Interviewer: What surface does this minibinder cover on its target, a bacterial DUF4258 domain-containing protein?

The target sequence is MKKRCWPMPEITPKIIFSRHARRRMKLYQISEEHIKTLLTEGHQENYSQCRFTYTKDMPGFKYPLKVIVQKEEDTCTIITAYPLKRREMKHEGVI

The starting binder is SRRAKRDRLIRLGREHGLDLLGDFPSMSENDLVFLVMMILLDQSEYAEEFKRDIIREVRRAIRAQ

Predicted structure:
């Protein structure tokens, strides 16, 4: 198998949108351009082998967006994307 | 049991439109469980600190494999 996980700095990976991701993008009105911005400007975290999340506040959204991807030698597969819905501001009382 | 907890979480994810098993049949059960939990927590009403703590702990548990 020629595929390798991370990293491939000199190669621009092909972005593949999974069927699940496209459904969630349609649900939340997240465009392919929003995804590309997340991949270039978002805060990256590696949470598993070849699996990364990118998070960023995006113009036009009430909550930050997150995209979850699997990165391989020559492909970046978009697993899903969604807004980070968070609790409205409030006082203490929560432990 | 651990198996029962995993089944419950996957079932809960499906109820929220996260049919990851059907869309990613080659994904390991640990990956499925983690993704479902992360997404559900990210979109929940829990405090952000609590959500980050839970996600961090599960991420560490997965890396220990």
């Amino acid at each position: 198998m020629k595929k390798r996980c991370w990293p491939m700095p000199e190669i621009t990976p092909k972005i593949i949108f999974s069927r699940h991701a496209r459904r969630r993008m349609k649900l939340y009105q997240i465009s392919e351009e929003h995804i590309k911005t997340l991949l270039t400007e978002g805060h990256q975290e590696n949470y598993s082998q070849c699996r990364f999340t990118y998070t960023k506040d995006m113009p036009g959204f009430k909550y930050p967006l997150k995209v979850i991807v699997q990165k391989e030698e020559d492909t970046c597969t978009i697993i899903t994307a969604y807004p980070l819905k968070r609790r409205e501001m409030k006082h203490e009382g929560v432990i | 049991s651990r198996r029962a907890k995993r089944d419950r979480l996957i079932r809960l994810g499906r109820e929220h439109g996260l049919d990851l098993l059907g869309d990613f049949p080659s994904m390991s059960e640990n990956d499925l469980v983690f993704l479902v939990m992360m997404i559900l927590l990210d979109q929940s009403e829990y405090a952000e600190e609590f959500k980050r703590d839970i996600i961090r702990e599960v991420r560490r548990a997965i890396r220990a494999q």

Designer: It covers strands bearing tyrosines and isoleucines, flanked by helices rich in positive charge. The structures and every effect on binding are computed predictions, not measurements.

Interviewer: The starting binder is our reference until a mutant improves on it. What does D7N do, in the binder's first helix?

Designer: Asp7 has no lasting contact with the target, and predicted binding is essentially unchanged. Asparagine makes none either, so we keep Asp7.

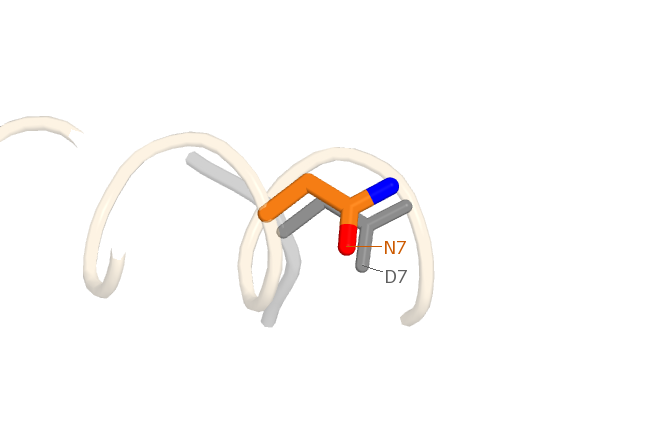
D7N, with the old side chain gray and the new orange; target residues, blue in other close-ups, are too distant to appear. In every panel, a dashed line is a polar contact in that particular model; some don't hold up in repeat predictions, and the text doesn't count them.

Interviewer: And R8G+H16D, in the same helix?

Designer: Arg8 has no steady partner, while His16 grazes target Arg24. The pair brings a large predicted gain and becomes the reference. Asp16 forms a salt bridge with target Arg24 and a hydrogen bond with target His20. The binder shifts, its Asp19 taking over from its Asp23 in pairing with target Arg23. An acid probably suits this basic patch, though neither mutation is tested alone.

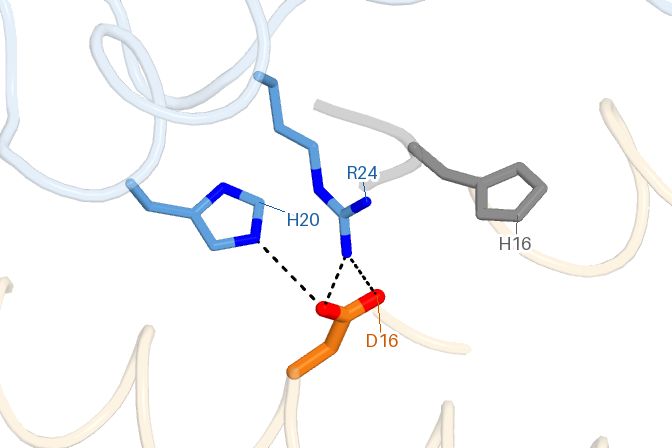
H16D beside target His20 and Arg24, with the old binder laid onto the new pose.

Interviewer: What about D19Y+L20A, further along?

Designer: Both original residues rest against target His20, and Asp19 also pairs with target Arg19 and Arg23. The predicted loss is large. The mutant cannot be placed reliably, perhaps because it gives up charge pairing and nonpolar contact together.

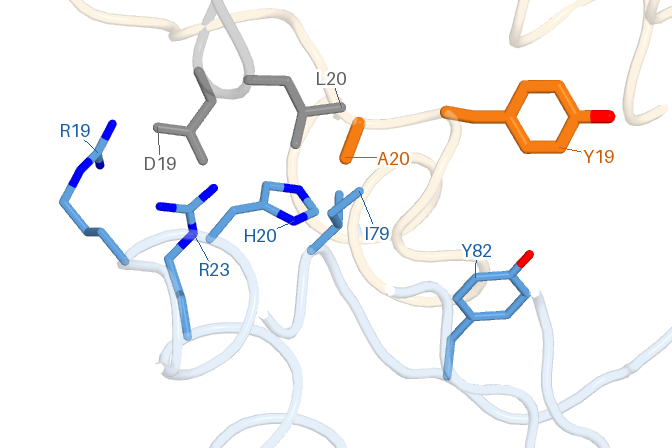
D19Y+L20A overlaid on the reference pose, near target Arg19, His20 and Arg23.

Interviewer: How does D31E+F34L fare, in the second helix?

Designer: Asp31 forms a salt bridge with target Arg51, and Phe34 lies against target Tyr47. This gives a large predicted loss. Both contacts survive, and although binder Asp16 loses its hydrogen bond to target His20, the contacts do not readily explain so big a drop.

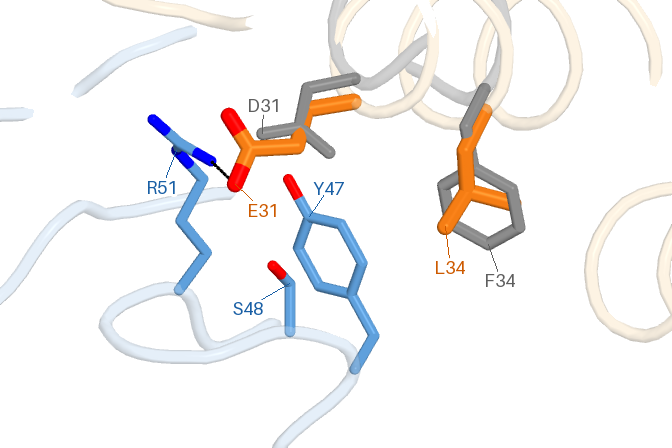
D31E+F34L beside target Tyr47, Ser48 and Arg51.

Interviewer: What happens with D16Y+I39W?

Designer: Asp16 holds target His20 and Arg24, while Ile39, in the second helix, sits on target Thr80 and Tyr82. A large predicted loss follows, with no dependable placement. Tyrosine cannot make the salt bridge and tryptophan may crowd the strand, so either could be responsible.

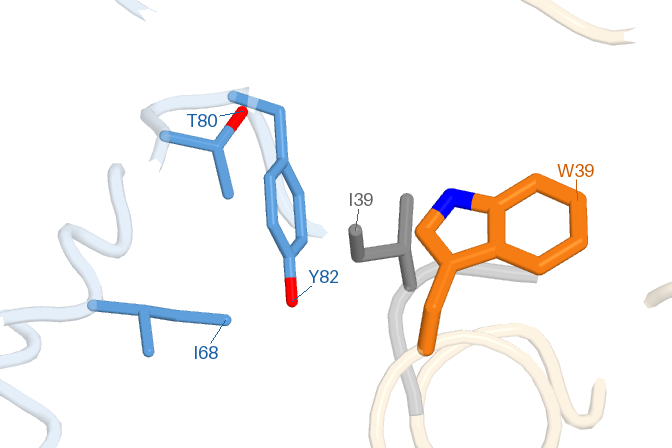
I39W overlaid on the reference pose, near target Ile68, Thr80 and Tyr82.

Interviewer: And M38Q+I39L?

Designer: Met38 leans on target Tyr47, next to Ile39 on target Thr80 and Tyr82. The mutant shows a large predicted loss, and its position is uncertain. Added polarity and altered branching may both fit this nonpolar surface poorly.

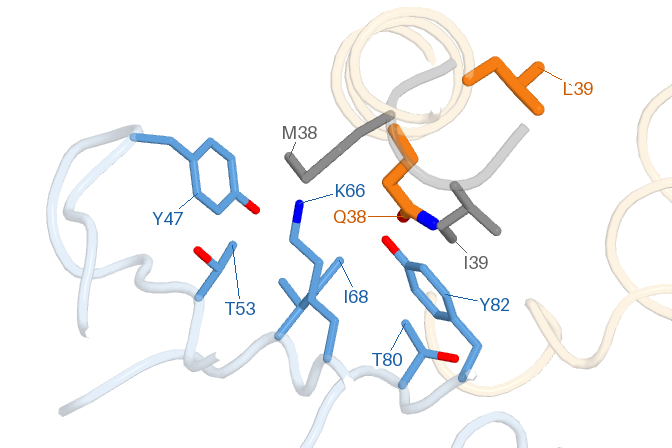
M38Q+I39L overlaid on the reference pose, near target Tyr47, Ile68, Thr80 and Tyr82.

Interviewer: What comes of D16S+Q43D?

Designer: Asp16 engages target His20 and Arg24. Gln43, in the second helix, touches target Tyr82 and hydrogen-bonds to the target's Tyr28 and Pro83 backbone. The result is a large predicted loss. Ser16 only brushes the target, while Asp43 keeps the Tyr28 bond but drops the backbone one. The missing salt bridge is a plausible contributor.

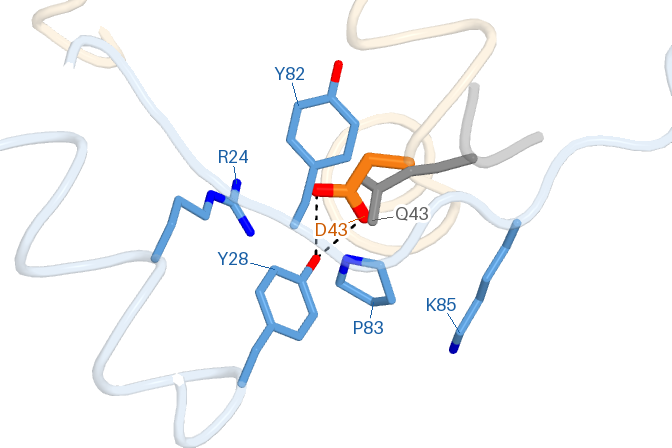
Q43D among target Tyr28, Tyr82 and Pro83.

Interviewer: How about D42N+E45Y?

Designer: Asp42, in the second helix, pairs with target Lys66, hydrogen-bonds to target Tyr82, touches target Leu84 and bonds backbone to backbone with target Lys85. Binder Glu45, in a loop, skims target Arg86. Replacing both causes a large predicted loss and leaves no trustworthy pose. Removing two acids near basic residues may be why.

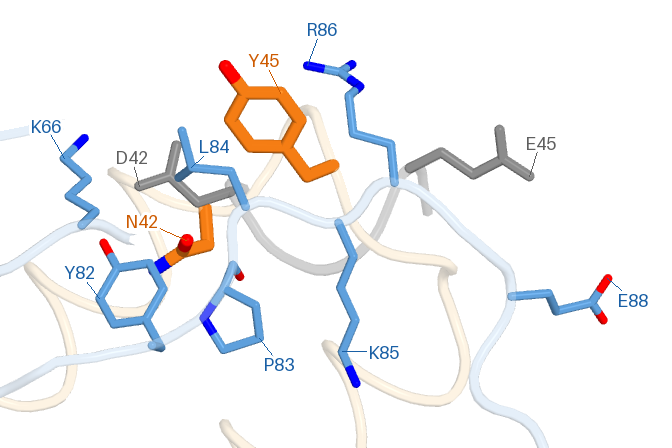
D42N+E45Y overlaid on the reference pose, near target Lys66, Tyr82 and Arg86.

Interviewer: What does L41E do?

Designer: Leu41, in the second helix, only just reaches target Arg86. This is a predicted gain, and Glu41 joins Gly8 and Asp16 in the reference. Its contact with Arg86 remains marginal, while binder Asp23 now meets target Ser18. Longer-range attraction to the arginine could help, but no salt bridge appears to account for the gain.

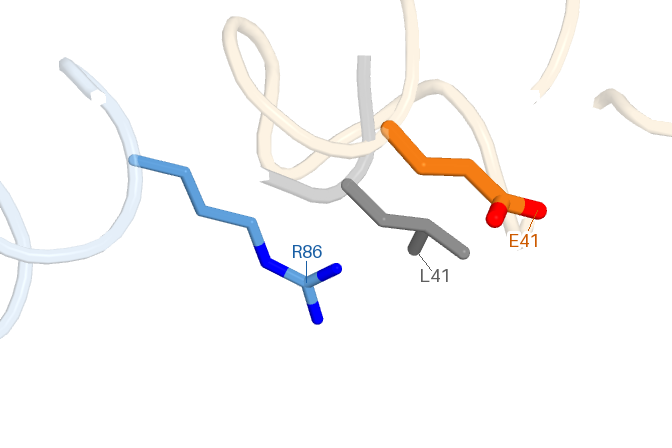
L41E beside target Arg86.

Interviewer: And Q43L?

Designer: Gln43 has hydrogen bonds to target Tyr28 and Pro83 and contact with target Tyr82. Predicted binding stays about level, so the reference stands. Leucine lies against target Tyr82 and Ile95, and binder Met38 picks up target Ile68. Nonpolar contact may offset the lost hydrogen bonds.

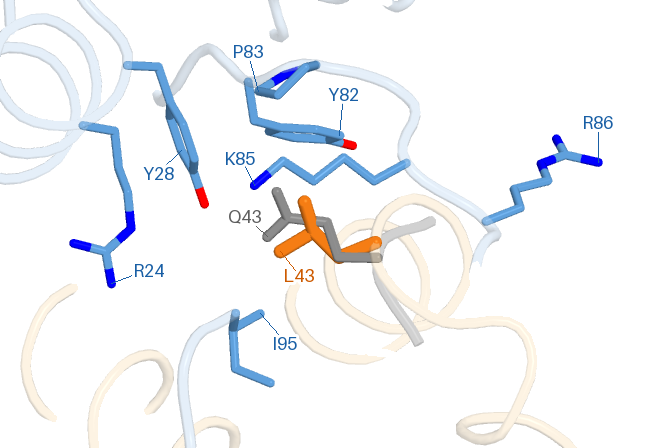
Q43L among target Tyr28, Tyr82, Pro83 and Ile95.

Interviewer: What about the loop mutations F24W+E45G?

Designer: Phe24 nestles against target Ser18, Thr77 and Ile79, and Glu45 grazes target Arg86. There is a large predicted loss. The binder shifts, Trp24 finds no steady partner, Gly45 merely brushes target His91, and the first helix loses contacts with target Ser18 and His20. Tryptophan may be too bulky here, though glycine could also loosen its loop.

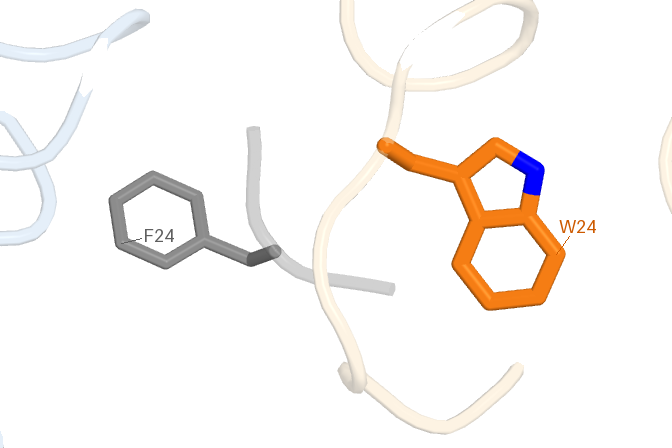
F24W, with the old binder laid onto the new pose and no target residue near enough to draw.

Interviewer: How does M38V do?

Designer: Met38 rests on target Tyr47, and the swap gives a predicted loss. Valine misses that ring and scarcely reaches target Lys66, Ile68 and Tyr82. Hydrogen bonds to target His20 and Pro83 also go. Valine is probably too short to substitute.

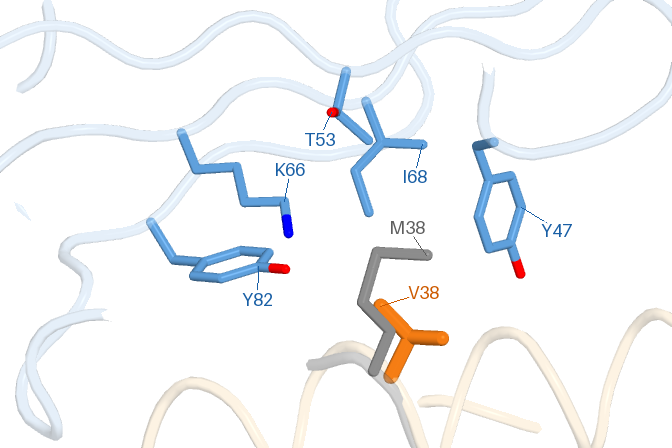
M38V among target Tyr47, Lys66, Ile68 and Tyr82.

Interviewer: And M38Q+Q43M?

Designer: Met38 contacts target Tyr47, and Gln43 contacts target Tyr28, Tyr82 and Pro83. Here the predicted loss is large. Gln38 makes only glancing contacts, while Met43 keeps the same neighbours without hydrogen bonds. Since leucine is tolerated at 43, I suspect Gln38, but the pair cannot settle that.

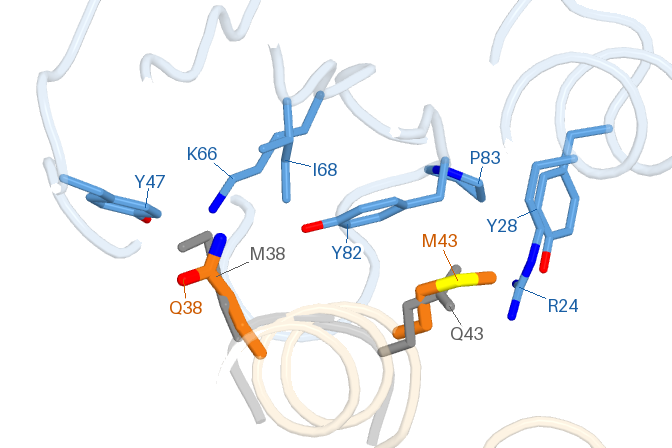
M38Q+Q43M among target Tyr28, Tyr47, Tyr82 and Pro83.

Interviewer: What follows from L20E+F24Y?

Designer: Leu20 covers target His20, and Phe24 sits against target Ser18, Thr77 and Ile79. The mutant takes a large predicted loss, with its placement unresolved. Both mutations add polarity where nonpolar side chains may fit better.

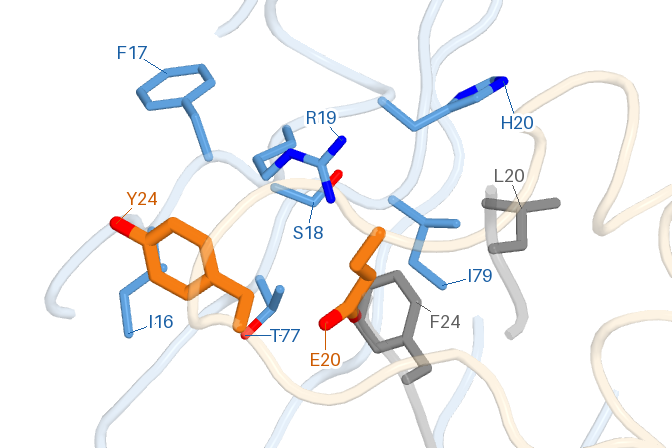
L20E+F24Y overlaid on the reference pose, near target Ser18, His20, Thr77 and Ile79.

Interviewer: What about D42L+E45T?

Designer: Asp42 ties together target Lys66, Tyr82, Leu84 and the backbone of Lys85 and Arg86, while Glu45 lightly touches that arginine. A large predicted loss results, without a reliable pose. Leucine can make neither the salt bridge nor the side-chain hydrogen bond, which probably contributes.

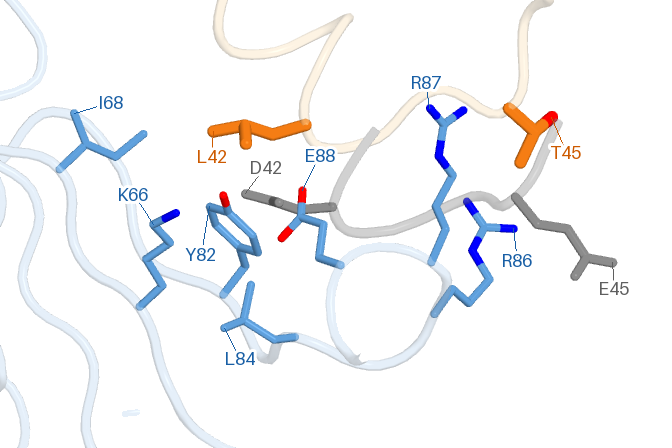
D42L+E45T near target Lys66, Tyr82, Leu84 and Arg86.

Interviewer: And D16N+D42W?

Designer: These aspartates form salt bridges with target Arg24 and Lys66, respectively. The predicted loss is large, and no convincing arrangement emerges. Each helix gives up a charged anchor, and tryptophan's bulk may add to the cost.

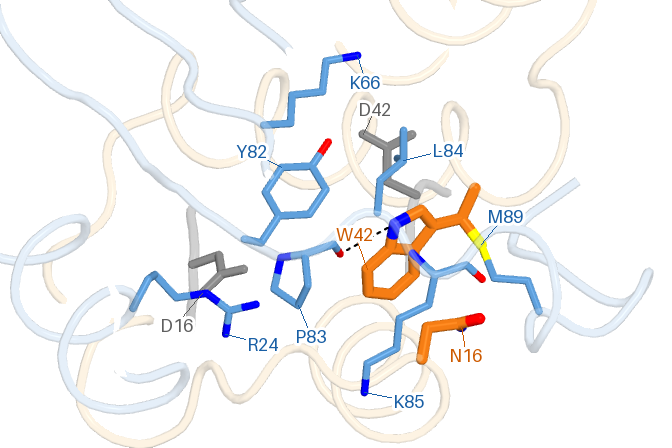
D16N+D42W near target Arg24, Lys66 and Tyr82.

Interviewer: How does L20A+Q43E turn out?

Designer: Leu20 lies on target His20, and Gln43 bonds to target Tyr28 and Pro83. It comes out as a large predicted loss with an uncertain pose. Alanine offers less surface, and charged glutamate cannot donate a hydrogen bond; either might matter.

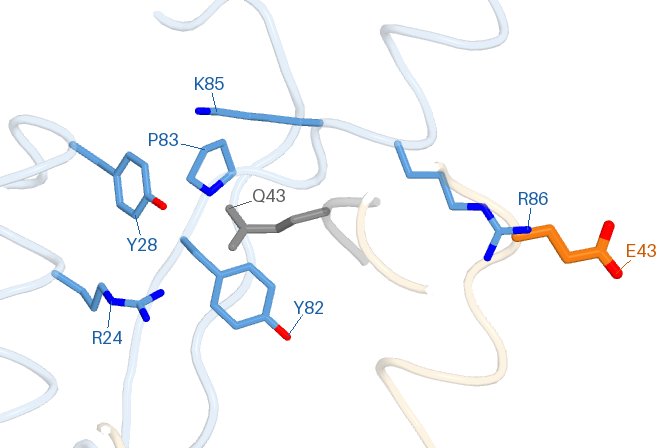
Q43E overlaid on the reference pose, near target Tyr28, Tyr82 and Pro83.

Interviewer: What does M38E do?

Designer: It replaces the methionine against target Tyr47 and produces a predicted loss. Glutamate keeps that contact and adds a salt bridge to target Lys66, but target Arg51 loses its contact with binder Met27 and its salt bridge with binder Asp31. The new pairing may not repay those losses and the cost of putting charge on a nonpolar surface.

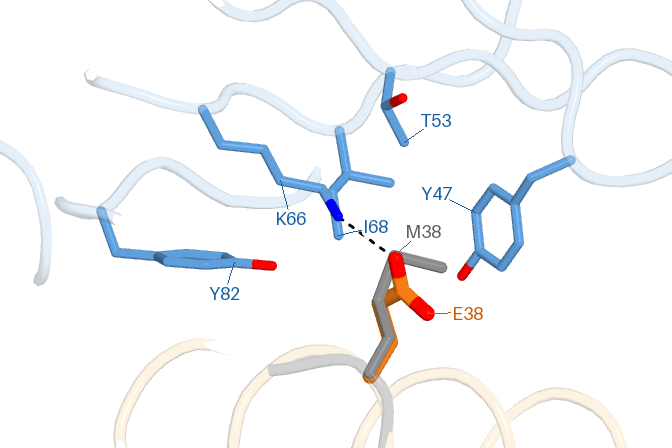
M38E among target Tyr47, Lys66 and Ile68.

Interviewer: Which design is best overall?

Designer: R8G+H16D+L41E, a large predicted gain over the start. Its sequence is SRRAKRDGLIRLGREDGLDLLGDFPSMSENDLVFLVMMILEDQSEYAEEFKRDIIREVRRAIRAQ

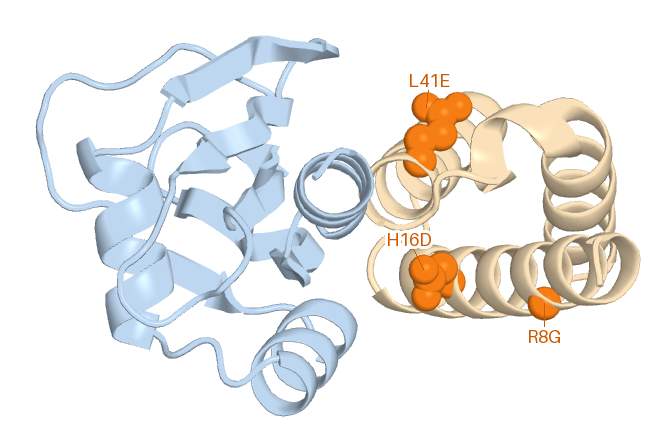
The final complex, with the target pale blue, the binder pale orange and the side chains changed by R8G+H16D+L41E as orange spheres.

Interviewer: So what does this target want from a binder?

Designer: The predictions favor acids around a nonpolar centre. Binder Asp16, Asp19, Asp23, Asp31 and Asp42 pair with target Arg24, Arg23, Arg19, Arg51 and Lys66, respectively, and glutamate is preferred to leucine at binder position 41. The binder's Leu20, Phe24, Phe34, Leu35, Met38 and Ile39 supply the nonpolar contact, with a long, uncharged, greasy side chain favored at 38. Position 43 accepts glutamine or leucine.

They disfavor shortening or charging Met38. They also argue against removing the interface acids, or changing the size or polarity of the nonpolar residues tested, though that evidence comes from paired mutations and says less about any single position.